Biochemist: A phenylalanine sits in a loop of our target, a DUF4377 domain-containing protein from Pedobacter, and two helices of an 89-residue minibinder are modelled around it.

The target sequence is: MRYLPLVLLVLLSIGCKKNSENGKVVELFVDHYATADAQMIFNLPAKTPVDTYLEGFDERELGYTYKVSAEIYIPDVAPMDGPSRWYKFVKVLNKEIYSGNEPFNISLKSNRLFSTGLALRLDKQTFFYGSYVLRADNDLVKKQLEEVLALAPKFQSDPQYAAKVLIDATVVHDPNNRSNGYLVKAVKIQ

The starting binder is: MKESTKKRLQKKVNMLKKDVEEVSKGDPELRESLDELIALVEEFIASGGDRELLEQTVELMYAIHSDYPGNQDLGFVLDAFYDILQQGQ

In silico complex, binder last:
Amino acid sequence: MRYLPLVLLVLLSIGCKKNSENGKVVELFVDHYATADAQMIFNLPAKTPVDTYLEGFDERELGYTYKVSAEIYIPDVAPMDGPSRWYKFVKVLNKEIYSGNEPFNISLKSNRLFSTGLALRLDKQTFFYGSYVLRADNDLVKKQLEEVLALAPKFQSDPQYAAKVLIDATVVHDPNNRSNGYLVKAVKIQ
Amino acid sequence: MKESTKKRLQKKVNMLKKDVEEVSKGDPELRESLDELIALVEEFIASGGDRELLEQTVELMYAIHSDYPGNQDLGFVLDAFYDILQQGQ
């Protein structure tokens, strides 16, 4: 009984607050790139990272920044796994081309449940990063990407290695496939 | 679940059927298991996100994964189906 009356009131209040926010429309900032495990989406106006995900923005193109409107969604029953609320895409409010040329880093690891913990795949001589395409800038980078792929058996057999190792690619938007691909400048395995 | 969401998720399932064919090539037991998975995911979508179907589907996914622990292409396909289940909640 010590916590029951207060905890019950707090839980009811929290539930009412979550339900009252369900369906409200908010504005989000969508950055010019995404990684295997992060959409790079931010609350507005503070531009703090969202703590959940945006569902249904299927027309998103790499190399653009966006302001979007999205609906808060709180399912009636807590999900089996994952967040208790997320955003559903409503519409694009603003779309701007990203004109910067500065390289940025993406992790080639993934926290996915069923894959080997690598976000990198090779299919018929094309490197994939989730649904995105990676192009090696030169033969050295191609060999580096192949070295990462060669880690797949070790990721399966040694989960502690997979958890500890850092595998980062330094990339730019691929001028030959800007909306769906990165040009890989370097790979670092640490 | 809204009808537009059901339609979008079913489209994603339909796209994955080609990947199922490819990853199960030459392995009729795997193909049979993945066909069962497709059927459960489609039933989950049609039901509007039934929790019992969700749990049954996830259980099958772990069983398939357990039988093929080193198959990276299968892991990708399973992850894609898992994303559909997440979005259907």
């Amino acid at each position: 009984m010590r916590y029951l009356p207060l905890v019950l009131l707090v839980l009811l209040s929290i539930g009412c607050k979550k339900n009252s926010e369900n369906g409200k429309v908010v504005e989000l900032f969508v950055d010019h790139y995404a990684t295997a495990d992060a959409q790079m989406i931010f609350n507005l106006p503070a531009k703090t990272p969202v703590d959940t995900y945006l569902e249904g923005f299927d027309e998103r193109e790499l190399g653009y920044t966006y302001k979007v409107s999205a609906e808060i969604y709180i399912p009636d029953v807590a999900p089996m796994d994952g967040p208790s609320r997320w955003y559903k895409f409503v519409k694009v409010l603003n779309k701007e081309i990203y004109s910067g040329n500065e390289p940025f880093n993406i992790s080639l690891k993934s926290n996915r449940l069923f894959s080997t913990g690598l976000a990198l795949r090779l299919d018929k001589q094309t490197f994939f990063y989730g649904s995105y395409v990676l192009r090696a800038d030169n033969d050295l980078v191609k060999k580096q990407l192949e070295e990462v792929l060669a880690l797949a058996p070790k990721f399966q057999s040694d989960p502690q290695y997979a958890a500890k190792v850092l595998i980062d690619a330094t990339v730019v938007h691929d001028p030959n496939n800007r909306s769906n691909g990165y040009l890989v400048k370097a790979v670092k395995i640490q | 679940m809204k009808e537009s969401t059901k339609k979008r998720l079913q489209k994603k399932v339909n796209m994955l059927k080609k990947d199922v064919e490819e990853v199960s090539k030459g392995d009729p037991e795997l193909r049979e298991s993945l066909d069962e998975l497709i059927a459960l995911v489609e039933e989950f979508i049609a039901s509007g996100g039934d929790r019992e179907l969700l749990e049954q589907t996830v259980e099958l996914m772990y069983a398939i994964h357990s039988d093929y622990p080193g198959n990276q292409d299968l892991g990708f396909v399973l992850d894609a189906f898992y994303d559909i289940l997440q979005q259907g909640q």

What happens when the binder takes R8L, R51E and Y62F together?

Structural biologist: All the structures and outcomes I describe are computed predictions, so real binding may differ. Each design is compared with the parent sequence, meaning the best so far.

Binder R8, in helix 1, forms a salt bridge with target E55. In helix 3, R51 touches target A78 and M80, while Y62 rests against that loop phenylalanine, target F114. The design ranks far worse. It has no reliable placement on the target, and the effects of the three changes cannot be separated here.

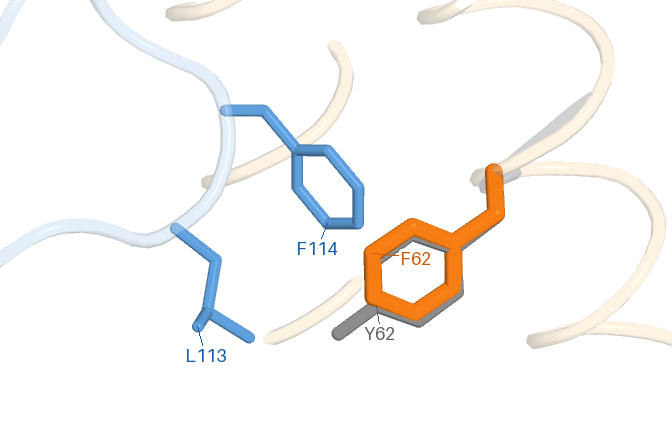
Y62F laid onto the parent's pose by target L113 and F114, with the old side chain gray, the new one orange and target residues blue. These views use one predicted model apiece and draw its polar contacts as dashes; a bond that most other predictions lack is treated as absent in the text.

Biochemist: What about Q89N, at the binder's tail?

Structural biologist: Q89 lies against target P79 and hydrogen-bonds to the backbone of target M80, while its own backbone bonds to target Y73. Asparagine ranks far worse, leaving the binding arrangement uncertain. It keeps the amide but is one carbon shorter, so it may fail to reach the loop.

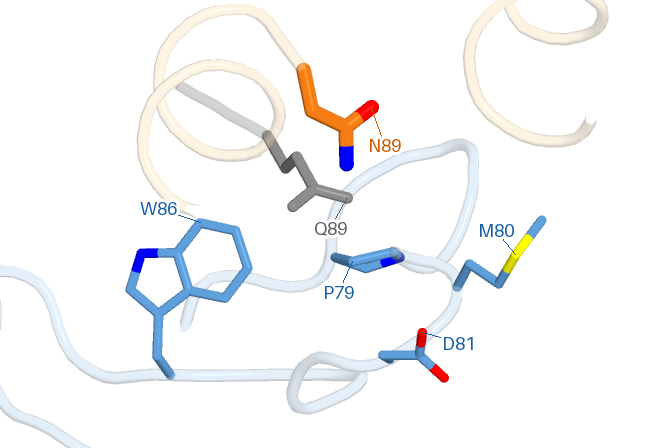
Q89N beside target P79, M80 and D81.

Biochemist: And Q72S, in helix 4?

Structural biologist: Binder Q72 leans on target T116. With serine the design ranks far worse, and no dependable complex emerges. Serine may be too short to reach that loop, though this modest contact hardly explains so large a drop.

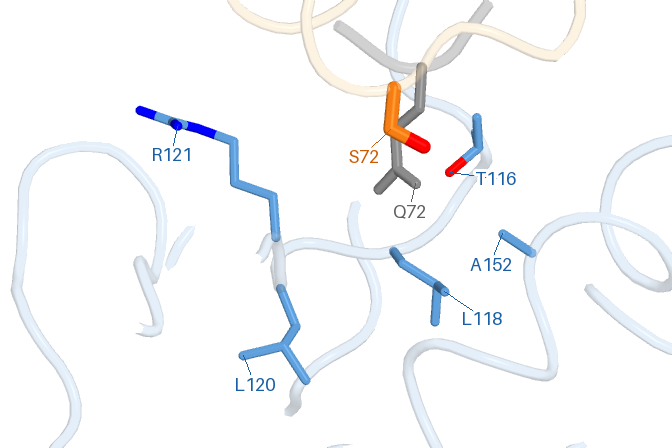
Q72S near target T116, L118 and R121.

Biochemist: How does K12R fare?

Structural biologist: K12, in binder helix 1, makes a salt bridge with target D58. The change ranks far worse, and the binder's position becomes doubtful. Since the positive charge is retained, arginine's larger, flatter tip may be the difficulty.

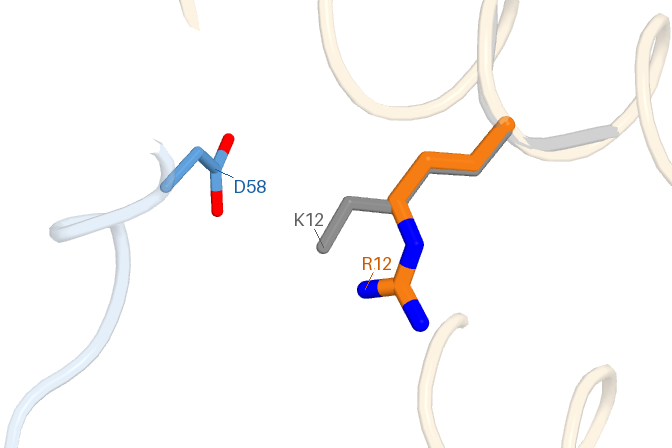
K12R laid onto the parent's pose beside target D58.

Biochemist: Suppose the tail takes Q89D.

Structural biologist: That replaces the glutamine contacting target Y73, P79 and M80. This design ranks far worse, with no trustworthy pose. Aspartate is short like asparagine, and its negative charge might also be unwelcome near target D81.

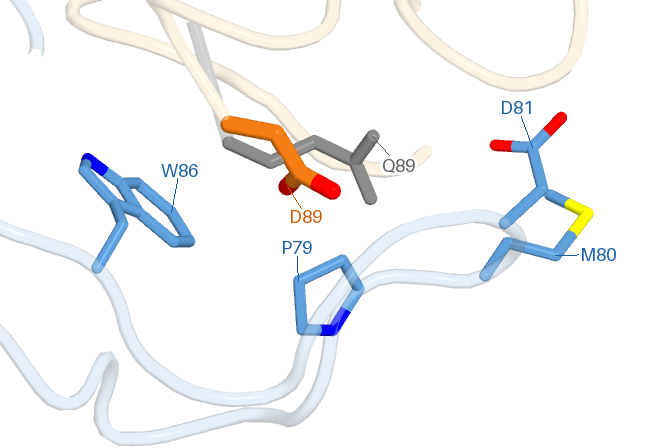
Q89D with target P79, M80 and D81.

Biochemist: What do R51M, H65I and Q89Y do in combination?

Structural biologist: Binder R51 and Q89 both hold the target's M80 loop, and H65, in helix 3, touches target F114. Together the changes rank far worse, and the predicted placement is unreliable. Losing hydrogen bonds to the loop backbone is a plausible cause, but no single change can be blamed.

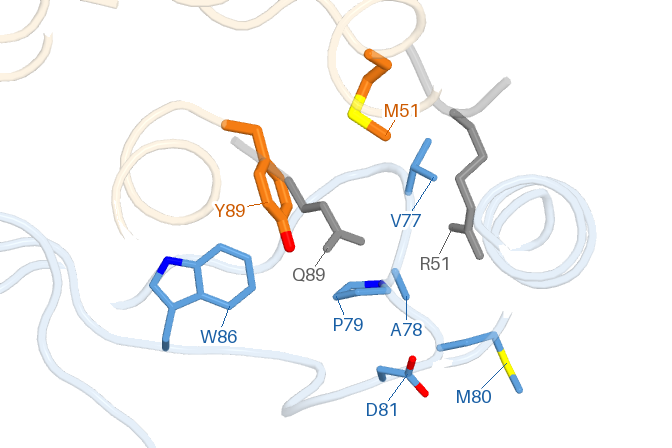
Q89Y and R51M around target A78, P79, M80 and D81.

Biochemist: And R51E by itself?

Structural biologist: Binder R51 hydrogen-bonds to the backbone of target A78 and lies along target M80. Glutamate ranks far worse, giving no convincing complex. It cannot donate a hydrogen bond to a backbone carbonyl as arginine can, which may matter alongside the reversed charge. This change alone could account for the first design's result.

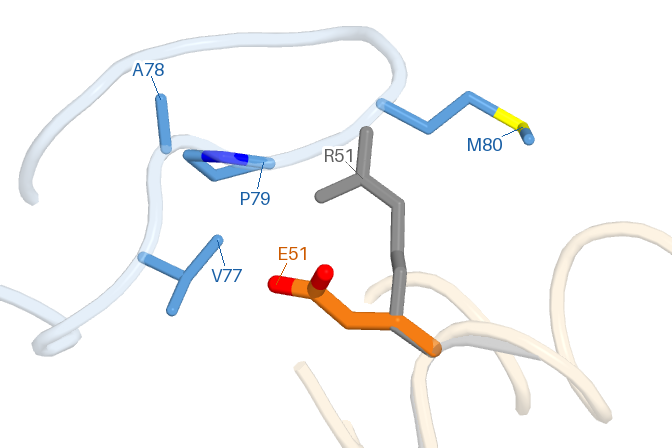
R51E laid onto the parent's pose near target A78 and M80.

Biochemist: What does L9F do in helix 1?

Structural biologist: Binder L9 has no consistent contact with the target. Phenylalanine ranks better, so L9F joins the parent sequence. The ring only grazes target E55, while binder R8 stops packing against that glutamate but keeps its salt bridge. The larger side chain may fill space at the interface edge, although the contacts explain little.

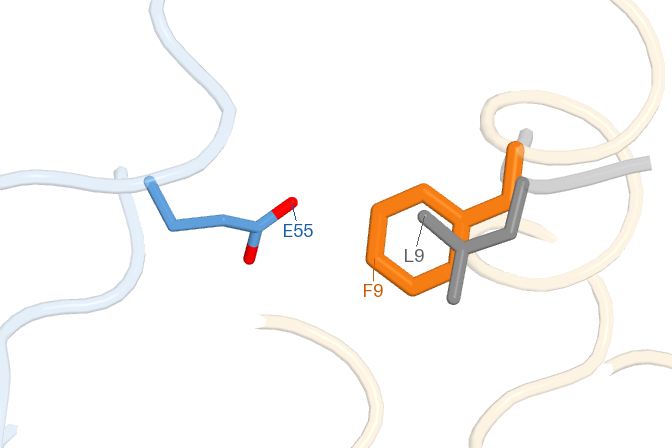
L9F next to target E55.

Biochemist: How about the binder changes E55F, D79M and Q86R?

Structural biologist: The binder's own E55, in helix 3, touches target M80. In helix 4, D79 hydrogen-bonds along the target loop from R112 to S115, and Q86 sits by target D81. The combination ranks far worse and cannot be placed with confidence. Methionine cannot reproduce aspartate's side-chain hydrogen bonds, which makes D79M a suspect, but its effect is not isolated.

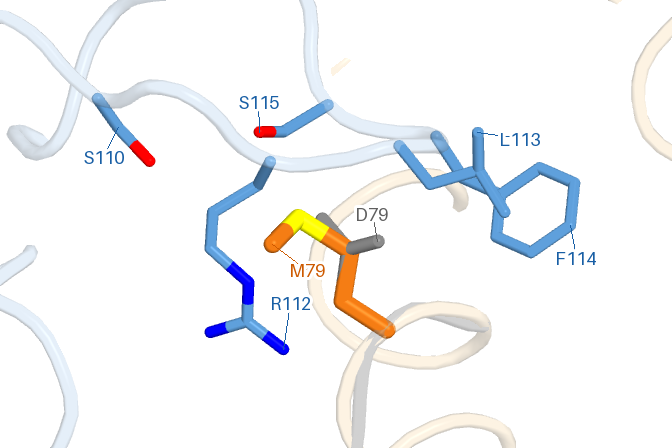
D79M laid onto the parent's pose by target R112, L113, F114 and S115.

Biochemist: What comes of Q87F?

Structural biologist: Q87, near the end of binder helix 4, rests against target Y53 and E55. The design ranks better and becomes the parent sequence. F87 keeps those neighbours and also reaches target W86, so a ring probably suits this aromatic patch more than an amide does. Elsewhere, binder D73 gains a salt bridge with target R121, binder F76 shifts toward target G130, and binder D79 loses a hydrogen bond to target S115.

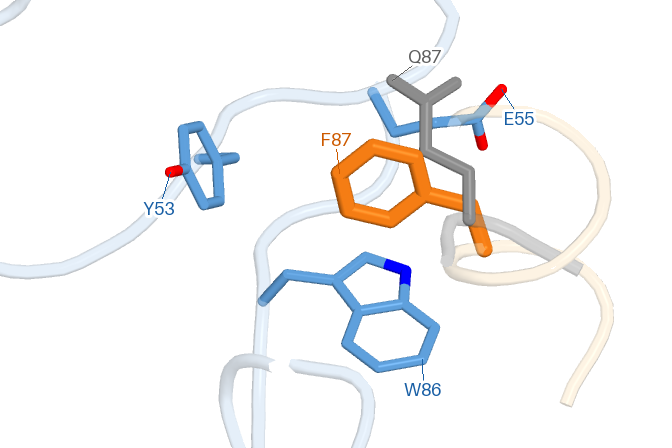
Q87F among target Y53, E55 and W86.

Biochemist: And G70Y, in the binder loop before helix 4?

Structural biologist: G70 just brushes target T116 and Q156. The ranking is about the same, so the parent sequence stays. Tyrosine settles against target Q156 and binder D79 regains its bond to target S115, but binder Q72 lets go of target T116. The gains and losses may cancel.

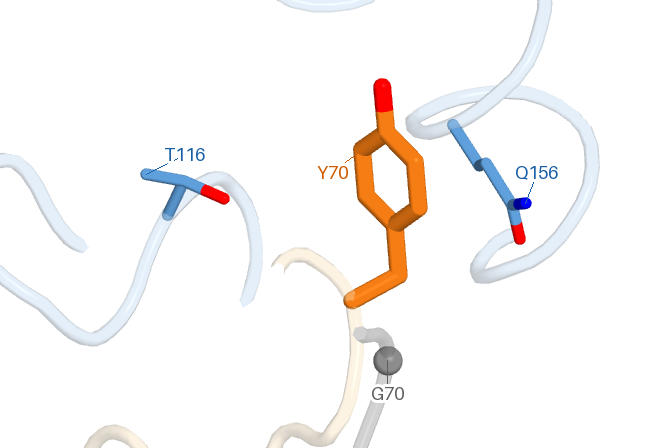
G70Y near target T116 and Q156.

Biochemist: What does Y62F do on its own?

Structural biologist: Binder Y62 presses against target L113 and F114. This design ranks roughly level with the parent sequence and is not kept. Phenylalanine makes the same contacts, suggesting that the ring does the work and the hydroxyl is dispensable.

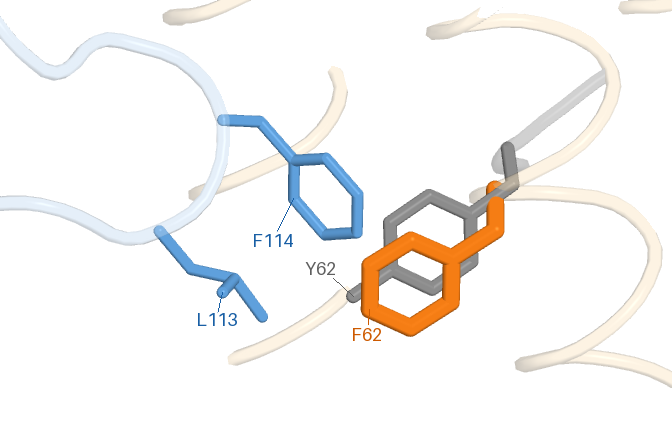
Y62F against target L113 and F114.

Biochemist: How does F9H compare?

Structural biologist: In the current parent sequence, binder F9 lies against target E55. Histidine ranks worse, so F9 remains. H9 does form a hydrogen bond to that glutamate, but an exposed bond competes with water and may be worth less than phenylalanine's broader packing. Contacts also shift along binder helix 4, which clouds the cause.

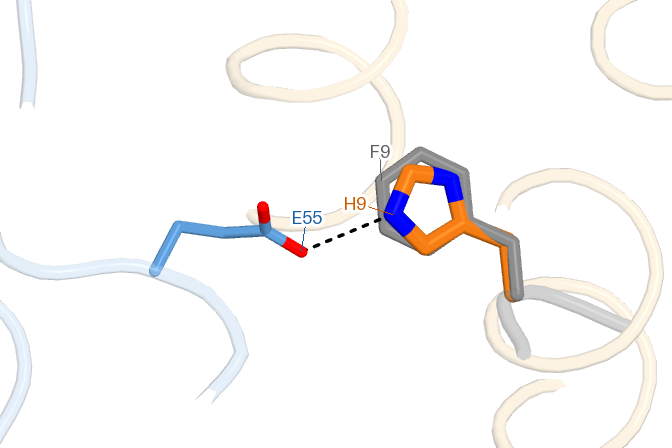
F9H beside target E55.

Biochemist: What if R8L, P28E and F87Q come together?

Structural biologist: Binder R8 pairs with target E55, P28 in helix 2 has no lasting target contact, and F87 covers target Y53, E55 and W86. The result ranks far worse, with no credible pose. Giving up both a salt bridge and aromatic packing could explain it, though each change's share is unknown.

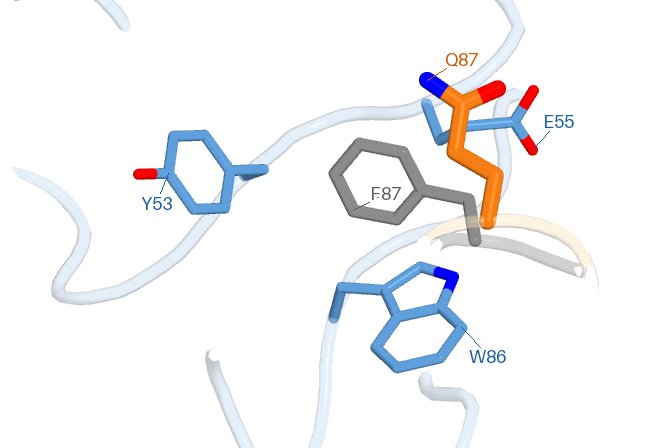
F87Q laid onto the parent's pose by target Y53, E55 and W86.

Biochemist: What about Q72N?

Structural biologist: Here binder Q72 both touches and hydrogen-bonds to target T116. Asparagine leaves the ranking essentially unchanged and is not adopted. It only skims target S115, T116 and L118, while binder R8 gains a salt bridge with target D58. Close contact with target T116 therefore seems optional. Serine fared differently, but it is smaller still and was placed in an earlier parent sequence.

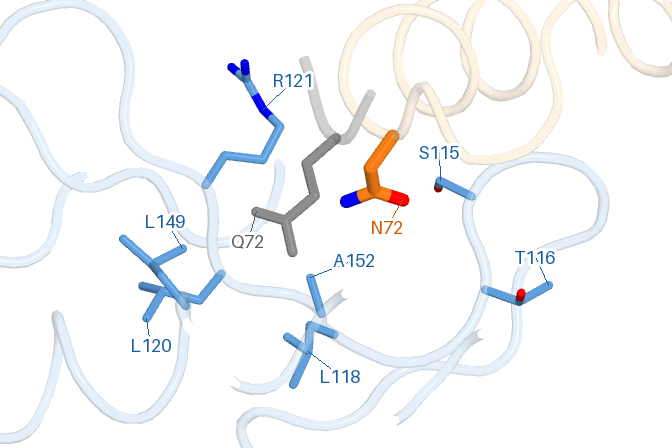
Q72N near target S115, T116 and L118.

Biochemist: And K25Q?

Structural biologist: K25 sits in a binder loop, without a persistent partner on the target. The design ranks about the same, and lysine stays. Glutamine finds no steady partner either, which probably explains the indifference.

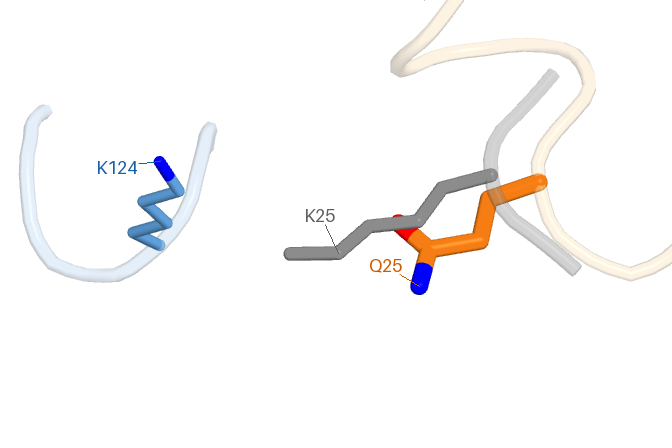
K25Q with target K124.

Biochemist: How do Y62F, F76M and Q86I fare together?

Structural biologist: Binder Y62 contacts target L113 and F114. In helix 4, F76 lies on target R121 and G130, and Q86 now only lightly meets target D81 and its surroundings. This design ranks better, and all three changes are carried forward.

F62 and M76 keep their predecessors' partners, and I86 packs against target D81. Binder Q72 moves from target T116 to S115, and binder D79 recovers its hydrogen bond to that serine. Because Y62F alone makes little difference, the gain plausibly involves methionine's flexibility, isoleucine's closer packing or both, but neither is tested alone.

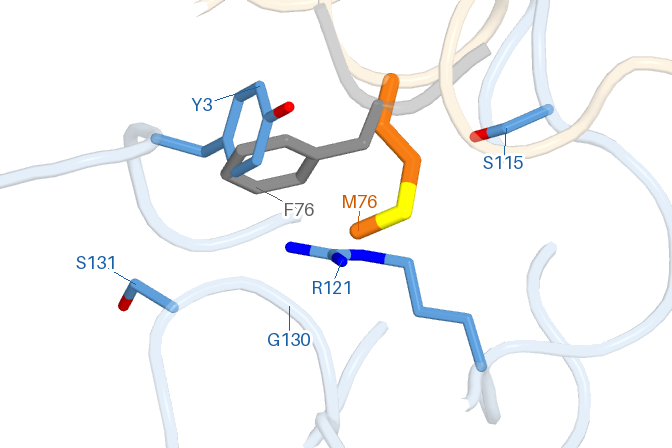
F76M among target S115, R121 and G130.

Biochemist: Which design is best overall?

Structural biologist: That one, which carries L9F, Y62F, F76M, Q86I and Q87F. It ranks far better than the start, and its interface is predicted with confidence.

Its sequence is: MKESTKKRFQKKVNMLKKDVEEVSKGDPELRESLDELIALVEEFIASGGDRELLEQTVELMFAIHSDYPGNQDLGMVLDAFYDILIFGQ

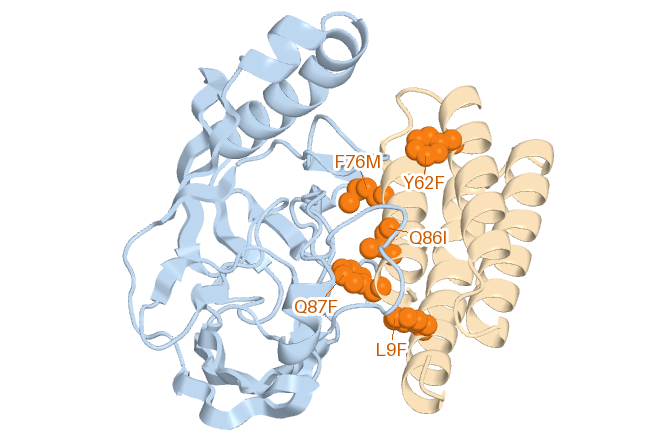
The whole final complex, with the target pale blue, the binder pale orange and side chains that differ from the start as orange spheres.

Biochemist: So what does this target want from a binder?

Structural biologist: The predictions favor a largely hydrophobic cradle for target F114, built from binder M61, F62, H65, L78 and Y82, with either phenylalanine or tyrosine serving at 62. Beside it, binder D79 hydrogen-bonds to the same loop, and binder D83 and D73 pair with target R112 and R121, respectively.

Target M80 rests on binder R51, L54, E55 and V58, and its loop's backbone appears to want long hydrogen-bond donors, namely arginine at binder position 51 and glutamine at 89. The target's acidic E55 and D58 are met by binder R8 and K12. The rankings also favor phenylalanine at binder positions 9 and 87, the latter against target Y53 and W86, and support M76 and I86 as part of a combination.

In the binder, the predictions argue against reversing the charge at 51, shortening 89, or using serine at 72, histidine at 9 or even arginine at 12. They favor keeping the polar anchors intact and adding hydrophobic packing around them.